Engineer: The target is a Fido domain-containing protein from Streptomycetaceae, possibly just one domain of it.

Target sequence: MDEDDIGYLLGEAATVREHSLLQSALGRPRASVFGADAYPDVWTKAVALGESLSRNHPMTDRNKRTAFESMLLFLDYNQQPYTDPHPDAAVDFVLRLAQGGYAGQLPDAVADFRRMVGASE

Starting minibinder: SEEEIRRIEEKLERIDDVEDFLEDILKNGNPDEDERVLIEDFLEQIKEIRKVLERIYNELKKEEEESQ

Computed backbone of the complex, before any changes:
């Protein structure tokens, strides 16, 4: 991970010492996110993650918020910039995923997710 | 600076919540094979980033306390 990647993770340029600590800790090879899994791109993976989380937990308010935060953290790790959406929109989106509101049309869910986080085309 | 510390604290809180949530699904949920692979890969990556952020947090916290 280079200096620009470290600055993105911290939200601003890191000091030389912070950079050295990050490089030491992240110098290990990591498993590819795109290995043998069924989801070929970062946006599709994020939505698939959110759908899986919503399906495998009771949809309390905390679990809905945590599922959406997991999707955002996944974007962070993959260096995709985003804007935090209004909390009500985030909860509504996760609820729709959990209720099958996209009916297996993942591209529609991806489009809505991208719009909510300011990453539309 | 105190702003940098606050930003890292916010990220660490989000990471803690997400890590607990993912681990609970792996233990108590019923993910299929594709879901399990996705969740396990992501969880491993989160744990690596958390260690880095915790290290940076501790260094910044010490510097601010020494400057106070």
């Amino acid at each position: 991970m280079d200096e620009d990647d470290i600055g993105y993770l911290l939200g601003e340029a890191a000091t030389v010492r912070e950079h050295s600590l990050l490089q030491s800790a992240l110098g290990r090879p990591r498993a590819s996110v795109f290995g043998a899994d069924a989801y070929p791109d970062v946006w599709t993976k994020a939505v698939a993650l959110g759908e899986s989380l919503s399906r495998n937990h009771p949809m309390t308010d905390r679990n809905k918020r945590t599922a959406f935060e997991s999707m955002l953290l996944f974007l962070d790790y993959n260096q995709q910039p985003y804007t935090d959406p209004h909390p009500d929109a985030a909860v509504d989106f996760v609820l729709r995923l959990a209720q099958g509101g996209y009916a297996g049309q993942l591209p529609d869910a991806v489009a809505d997710f991208r719009r909510m986080v300011g990453a539309s085309e | 600076s105190e702003e940098e510390i606050r930003r890292i604290e916010e990220k660490l809180e989000r990471i803690d919540d997400v890590e607990d949530f993912l681990e609970d699904i792996l233990k108590n949920g019923n993910p299929d094979e594709d879901e399990r692979v996705l969740i396990e890969d992501f969880l491993e990556q989160i744990k690596e980033i958390r260690k880095v952020l915790e290290r940076i947090y501790n260094e910044l916290k010490k510097e601010e306390e020494e400057s106070q």

Analyst: Every structure and binding outcome here is a prediction, with no measured affinity behind it.

Engineer: What does Arg7Phe + Glu44Gln do to the binder?

Analyst: The predicted effect is positive, so this mutant becomes the parent sequence. On the binder's first helix, Arg7 only grazes target Leu10, whereas Phe7 rests against target Met1. Position 44, on the second helix, has no stable contact either way. Binder Ile46 gains contact with target Tyr77, while binder Lys11 loses its salt bridge to target Asp76. The added hydrophobic contact may help, but neither swap is tested alone.

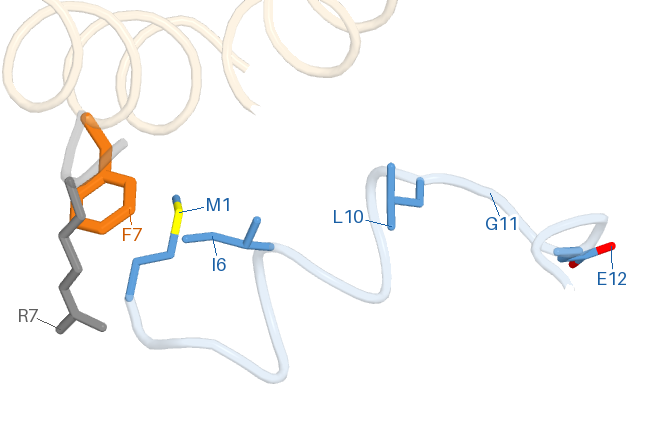
Arg7Phe near target Met1, Ile6 and Leu10, with the old side chain gray, the new one orange and target residues blue. These views use one predicted model apiece and draw its polar contacts as dashes; the text counts only contacts that most of the models share.

Engineer: And Ile25Val, on the first helix?

Analyst: Its predicted effect is positive, and it is carried forward. Ile25 touches target Asn56, while the smaller valine meets Leu53 and His57 as well. Binder Asp24 and Glu35 gain hydrogen bonds to target His57 and Ser52, suggesting that less bulk lets this region settle better.

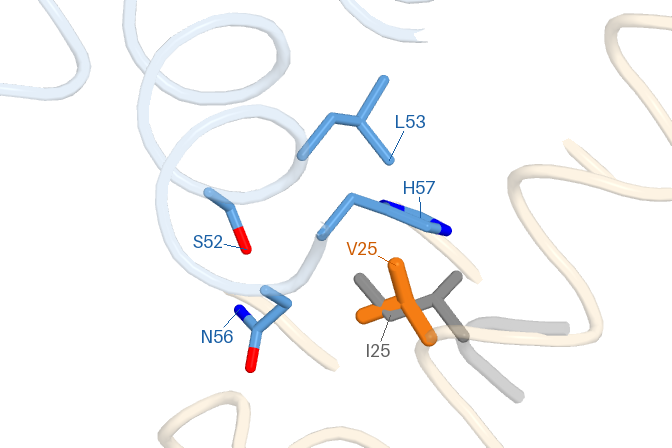
Ile25Val beside target Ser52, Leu53, Asn56 and His57.

Engineer: What about Ile8Phe + Glu59Arg?

Analyst: The predicted effect is neutral, so the parent sequence stays. Both original residues hardly reach the target. Phe8 lies against target Met1, Leu9 and Leu22, and Arg59 hydrogen-bonds to the backbone of target Tyr8 and Leu9. The contacts don't explain why this brings no gain.

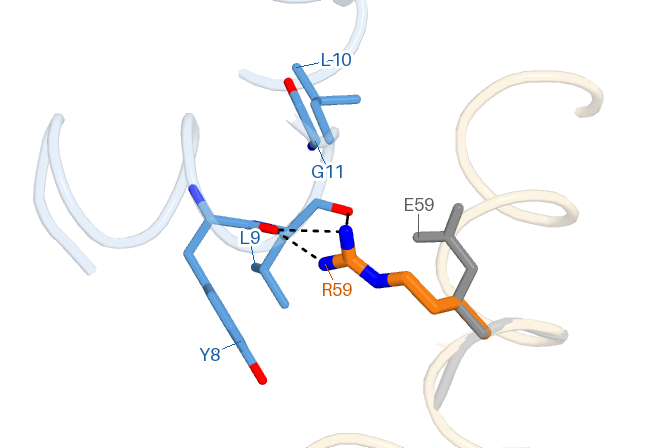
Glu59Arg near target Tyr8 and Leu9, with the old binder laid onto the new pose.

Engineer: How does Glu48Asp fare, on the second helix?

Analyst: It is neutral in the prediction and is not kept. Glu48 forms a salt bridge with target Arg28. The shorter aspartate pairs with target Arg17 instead and touches Leu21, so one charge pair may simply substitute for another.

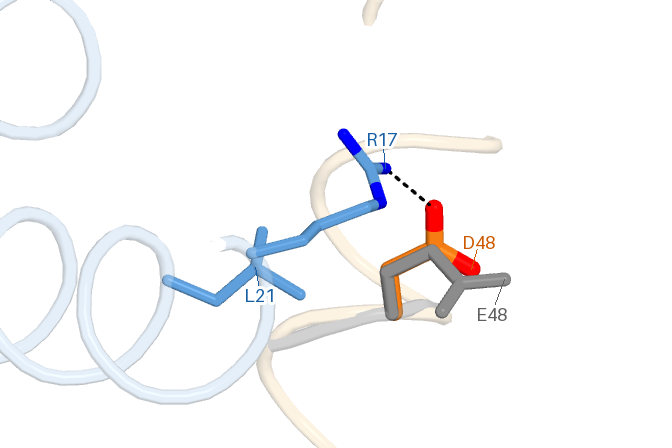
Glu48Asp with target Arg17 and Leu21, the old binder laid onto the new pose.

Engineer: Further along that helix, what does Val52Ala do?

Analyst: It has a negative predicted effect and is dropped. Valine covers target Leu21, Leu22 and Ala25, but alanine reaches only Ala25. Binder Arg14 also loses its hold on target Leu73 and Asp76. A lone methyl group is probably too small for this hydrophobic patch.

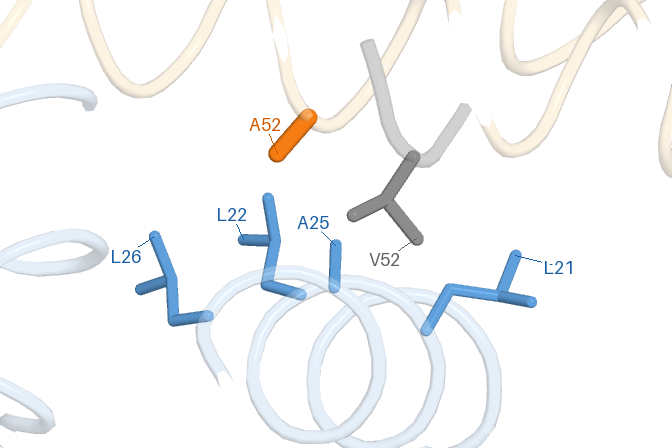
Val52Ala facing target Leu21, Leu22, Ala25 and Leu26.

Engineer: And Glu4Arg + Arg14Thr, both on the first helix?

Analyst: The predicted effect is neutral, leaving the parent sequence unchanged. Arg4 contacts target Glu18, removing a pairing of like charges. Thr14 touches target Glu69 but gives up arginine's salt bridges to Glu69 and Asp76 and its hydrogen bond to Tyr82. The pose shifts and binder Lys11 pairs with that glutamate, so gains and losses may cancel.

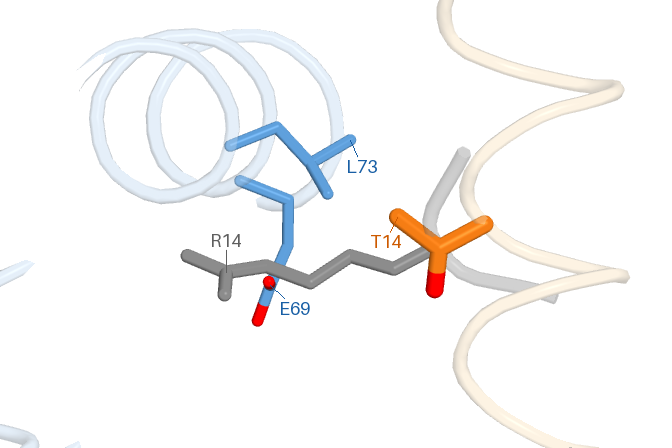
Arg14Thr near target Glu69 and Leu73, with the old binder laid onto the new pose.

Engineer: What happens with Ile15Val + Ile49Leu, one on each helix?

Analyst: The predicted effect is positive, making this the new parent sequence. Both isoleucines lean on target Tyr77, with Ile49 also touching Ala25. In a shifted pose, both replacements sit against target Leu73, and binder Lys11 links to target Asp76 and Tyr82. Gathering nonpolar side chains around that leucine plausibly helps, though the swaps can't be credited separately.

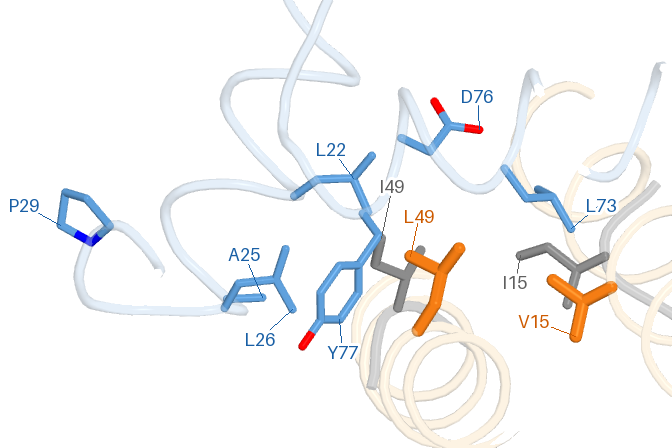
Ile15Val + Ile49Leu around target Ala25, Leu73, Asp76 and Tyr77.

Engineer: What about Leu38Phe, on the second helix?

Analyst: The predicted effect is neutral, and leucine stays. Both side chains contact target Phe34 and Leu49, so the ring seems to add little that leucine doesn't already supply.

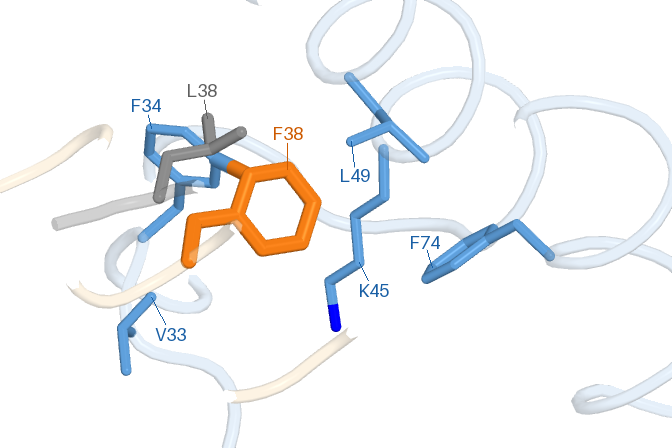
Leu38Phe beside target Val33, Phe34, Leu49 and Phe74.

Engineer: How does Val18His + Val25Leu come out?

Analyst: The predicted effect is strongly negative, and the mutant is discarded. Val18 nestles against target Glu69, Ser70 and Leu73. Histidine hydrogen-bonds to Ser70 but leaves Leu73. Leu25 trades valine's contact with target His57 for Ser52, Leu53 and Asn56. The pose moves, and binder Lys11 loses its polar links. Extra bulk at either position, or polarity at 18, could be responsible.

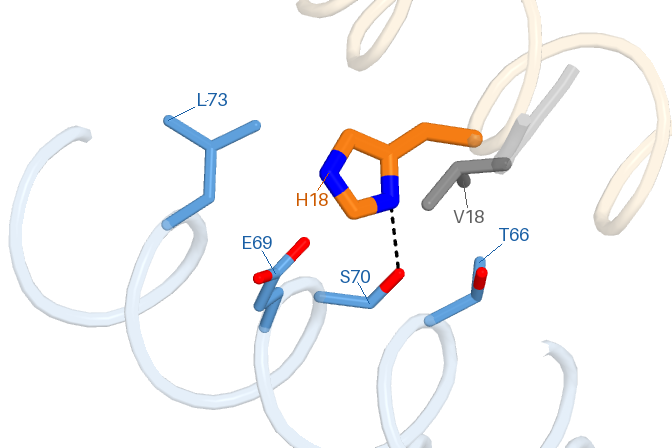
Val18His among target Thr66, Glu69, Ser70 and Leu73.

Engineer: And Ile56Leu, toward the end of the second helix?

Analyst: A neutral predicted effect leaves the parent sequence in place. Both isomers rest on target Leu21, which apparently accepts either branching pattern.

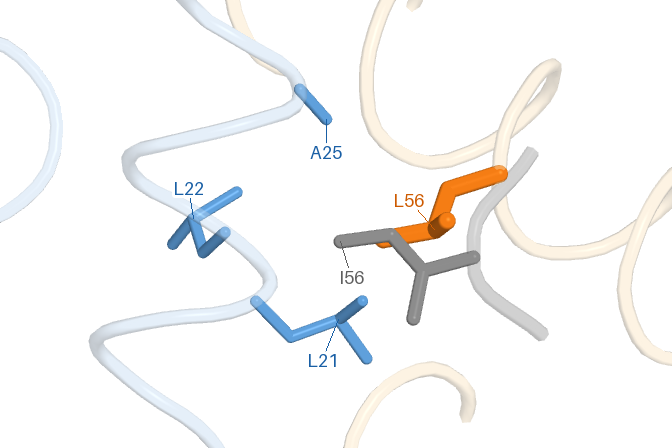
Ile56Leu near target Leu21, Leu22 and Ala25.

Engineer: What does Arg14Lys do?

Analyst: This is predicted to be neutral too, and isn't adopted. Arginine lies along target Glu69 and Leu73 and forms a salt bridge with Asp84. Lysine pairs with Glu69 instead, so this acidic surface seems to offer alternative partners for a positive charge.

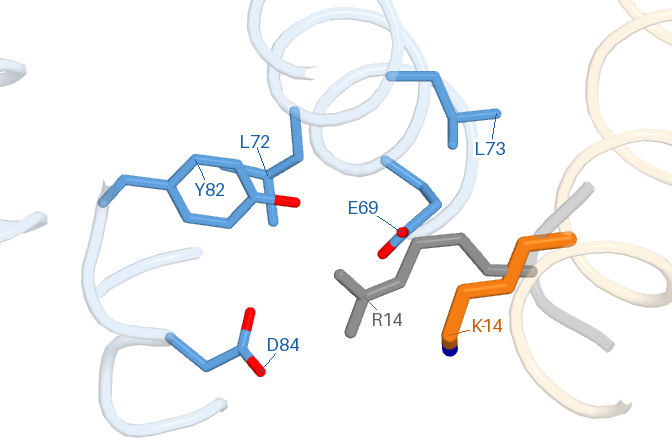
Arg14Lys with target Glu69, Leu73, Tyr82 and Asp84.

Engineer: What about Asn30Glu + Leu38Phe?

Analyst: The pair has a neutral predicted effect and is set aside. Position 30, in the binder's connecting loop, only brushes target Asn56 with either side chain. Phe38 adds target Ala48 to its contacts with Phe34 and Leu49, without apparent benefit.

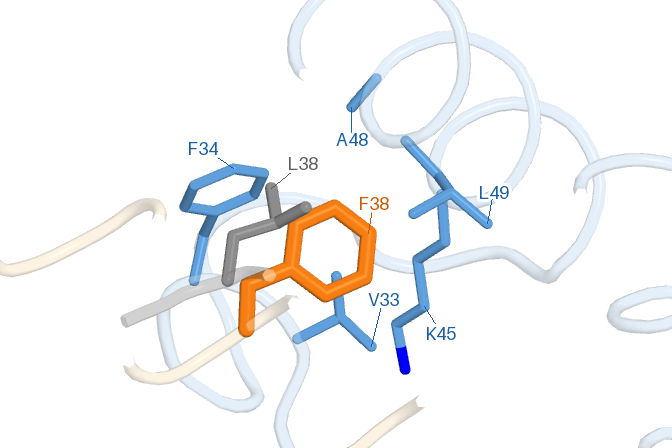
Leu38Phe near target Phe34, Ala48 and Leu49.

Engineer: And Val15Ser + Arg55Gly?

Analyst: Here the predicted effect is negative, so neither is kept. Serine largely loses valine's contact with target Leu73, and binder Lys11 loses its hydrogen bond to target Tyr82. Binder Arg55 scarcely reaches target Ala25, and glycine has no lasting contact. Lost hydrophobic cover is one likely cause, but glycine could also destabilize the second helix.

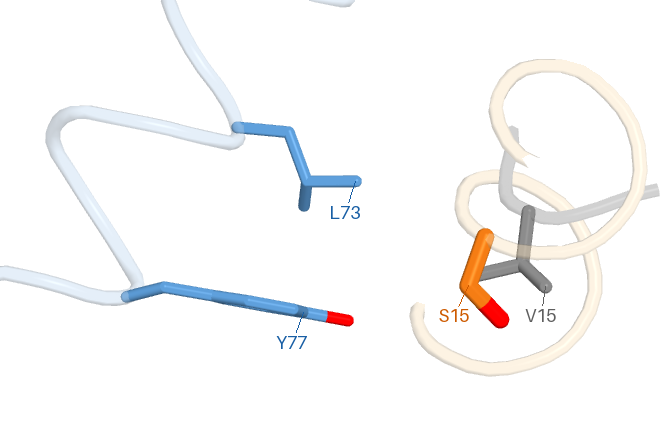
Val15Ser beside target Leu73 and Tyr77.

Engineer: How does Lys11Met fare, on the first helix?

Analyst: Its predicted effect is negative, and lysine stays. Methionine is similarly long but lacks the charged amine, so the salt bridge to target Asp76 and hydrogen bond to Tyr82 disappear. It only skims target Leu73 in return, suggesting that those polar links matter in this pose.

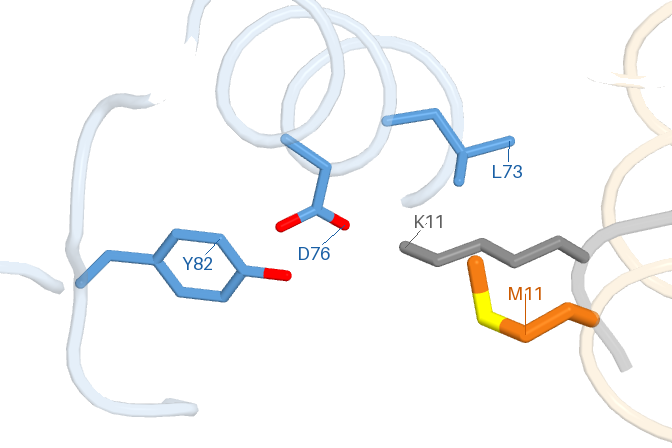
Lys11Met near target Leu73, Asp76 and Tyr82.

Engineer: What about Glu4Asp + Leu38Ile?

Analyst: The predicted effect is neutral, and the parent sequence holds. Asp4 loses glutamate's salt bridge to target Arg17 and sits near the like-charged Glu18, while Ile38 still meets target Phe34 and Leu49. That salt bridge near the binder's tip may contribute little.

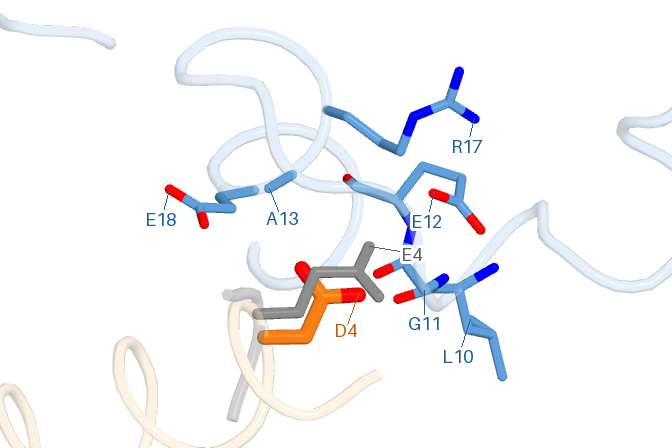
Glu4Asp near target Leu10, Arg17 and Glu18.

Engineer: And Ile46Ser, midway along the second helix?

Analyst: The predicted effect is negative, by a large margin, so isoleucine stays. It presses against target Leu73, which the small, polar serine hardly reaches. No other contact is lost, pointing to a hydrophobic gap here and perhaps weaker packing between the binder's helices.

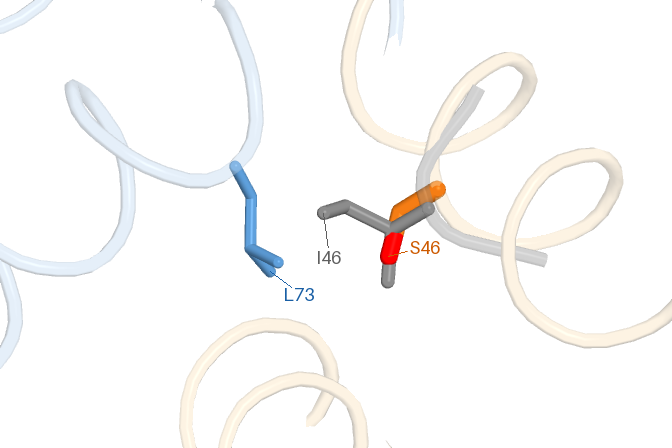
Ile46Ser facing target Leu73.

Engineer: What do Leu38Phe + Ile56Leu do together?

Analyst: As with each alone, the predicted effect is neutral, and they aren't retained. Phe38 stays on target Phe34 and Leu49, while Leu56 extends from target Leu21 to Ala25. Both sites appear adequately filled already.

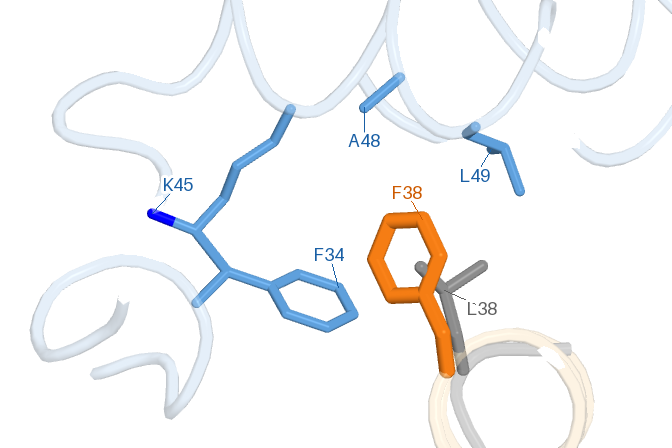
Leu38Phe with target Phe34, Lys45, Ala48 and Leu49.

Engineer: How about Arg6Ala + Phe7Trp?

Analyst: That comes out neutral in the prediction, so the parent sequence stands. Position 6 has no stable target contact either way, and tryptophan loses phenylalanine's contact with target Glu18. That contact therefore looks dispensable.

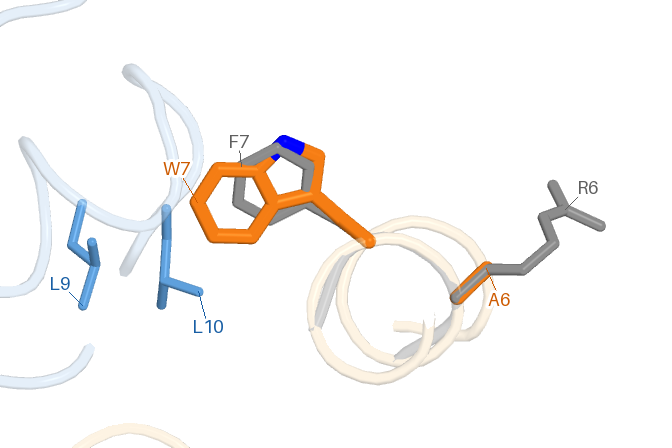
Arg6Ala + Phe7Trp near target Leu9 and Leu10, with the old binder laid onto the new pose.

Engineer: And Leu22Lys + Ile39Leu?

Analyst: There is a large negative predicted effect, and the mutant is dropped. Binder Leu22 sits on target Leu53, but lysine leaves it and only grazes Leu49. Position 39 touches target Leu53 with either residue. A charge in this nonpolar region is the likelier cause, although neither swap is isolated.

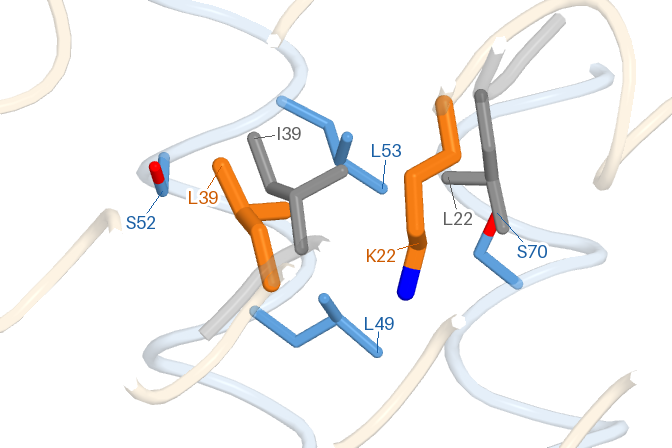
Leu22Lys + Ile39Leu around target Leu49, Ser52, Leu53 and Ser70.

Engineer: Which design is best overall?

Analyst: The one carrying Arg7Phe + Ile15Val + Ile25Val + Glu44Gln + Ile49Leu. Its predicted effect relative to the start is strongly positive, and its modelled interface is confident.

Final binder: SEEEIRFIEEKLERVDDVEDFLEDVLKNGNPDEDERVLIEDFLQQIKELRKVLERIYNELKKEEEESQ

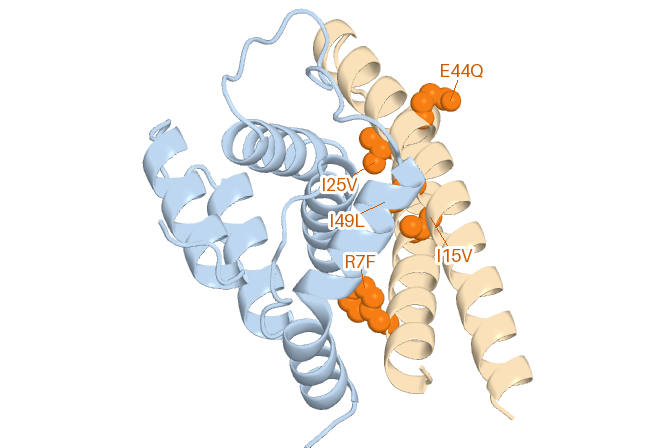
The whole final complex, with the target pale blue, the binder pale orange and side chains that differ from the start as orange spheres.

Engineer: So what does this target want from a binder?

Analyst: The predictions favor aliphatic side chains around target Leu73, supplied by binder Val15, Val18, Ile46 and Leu49. Binder Leu22 and Ile39 cover target Leu53, and binder Val52 fits beside target Ala25 and Leu26. Binder Phe21 and Phe42 span much of the central surface, though neither is varied. At binder position 25, valine is favored over isoleucine, and at 11 a lysine reaching target Asp76 and Tyr82 is preferred to methionine.

Binder positions 38 and 56 tolerate the other hydrophobic residues tried, position 14 takes arginine or lysine, and extra contacts near the binder's ends need not help. The predictions argue against serine at 46, alanine at 52 and removing the charge at 11. Less certainly, since these come from paired swaps, avoid polar or charged residues at 15, 18 and 22, more bulk at 25, and glycine at 55.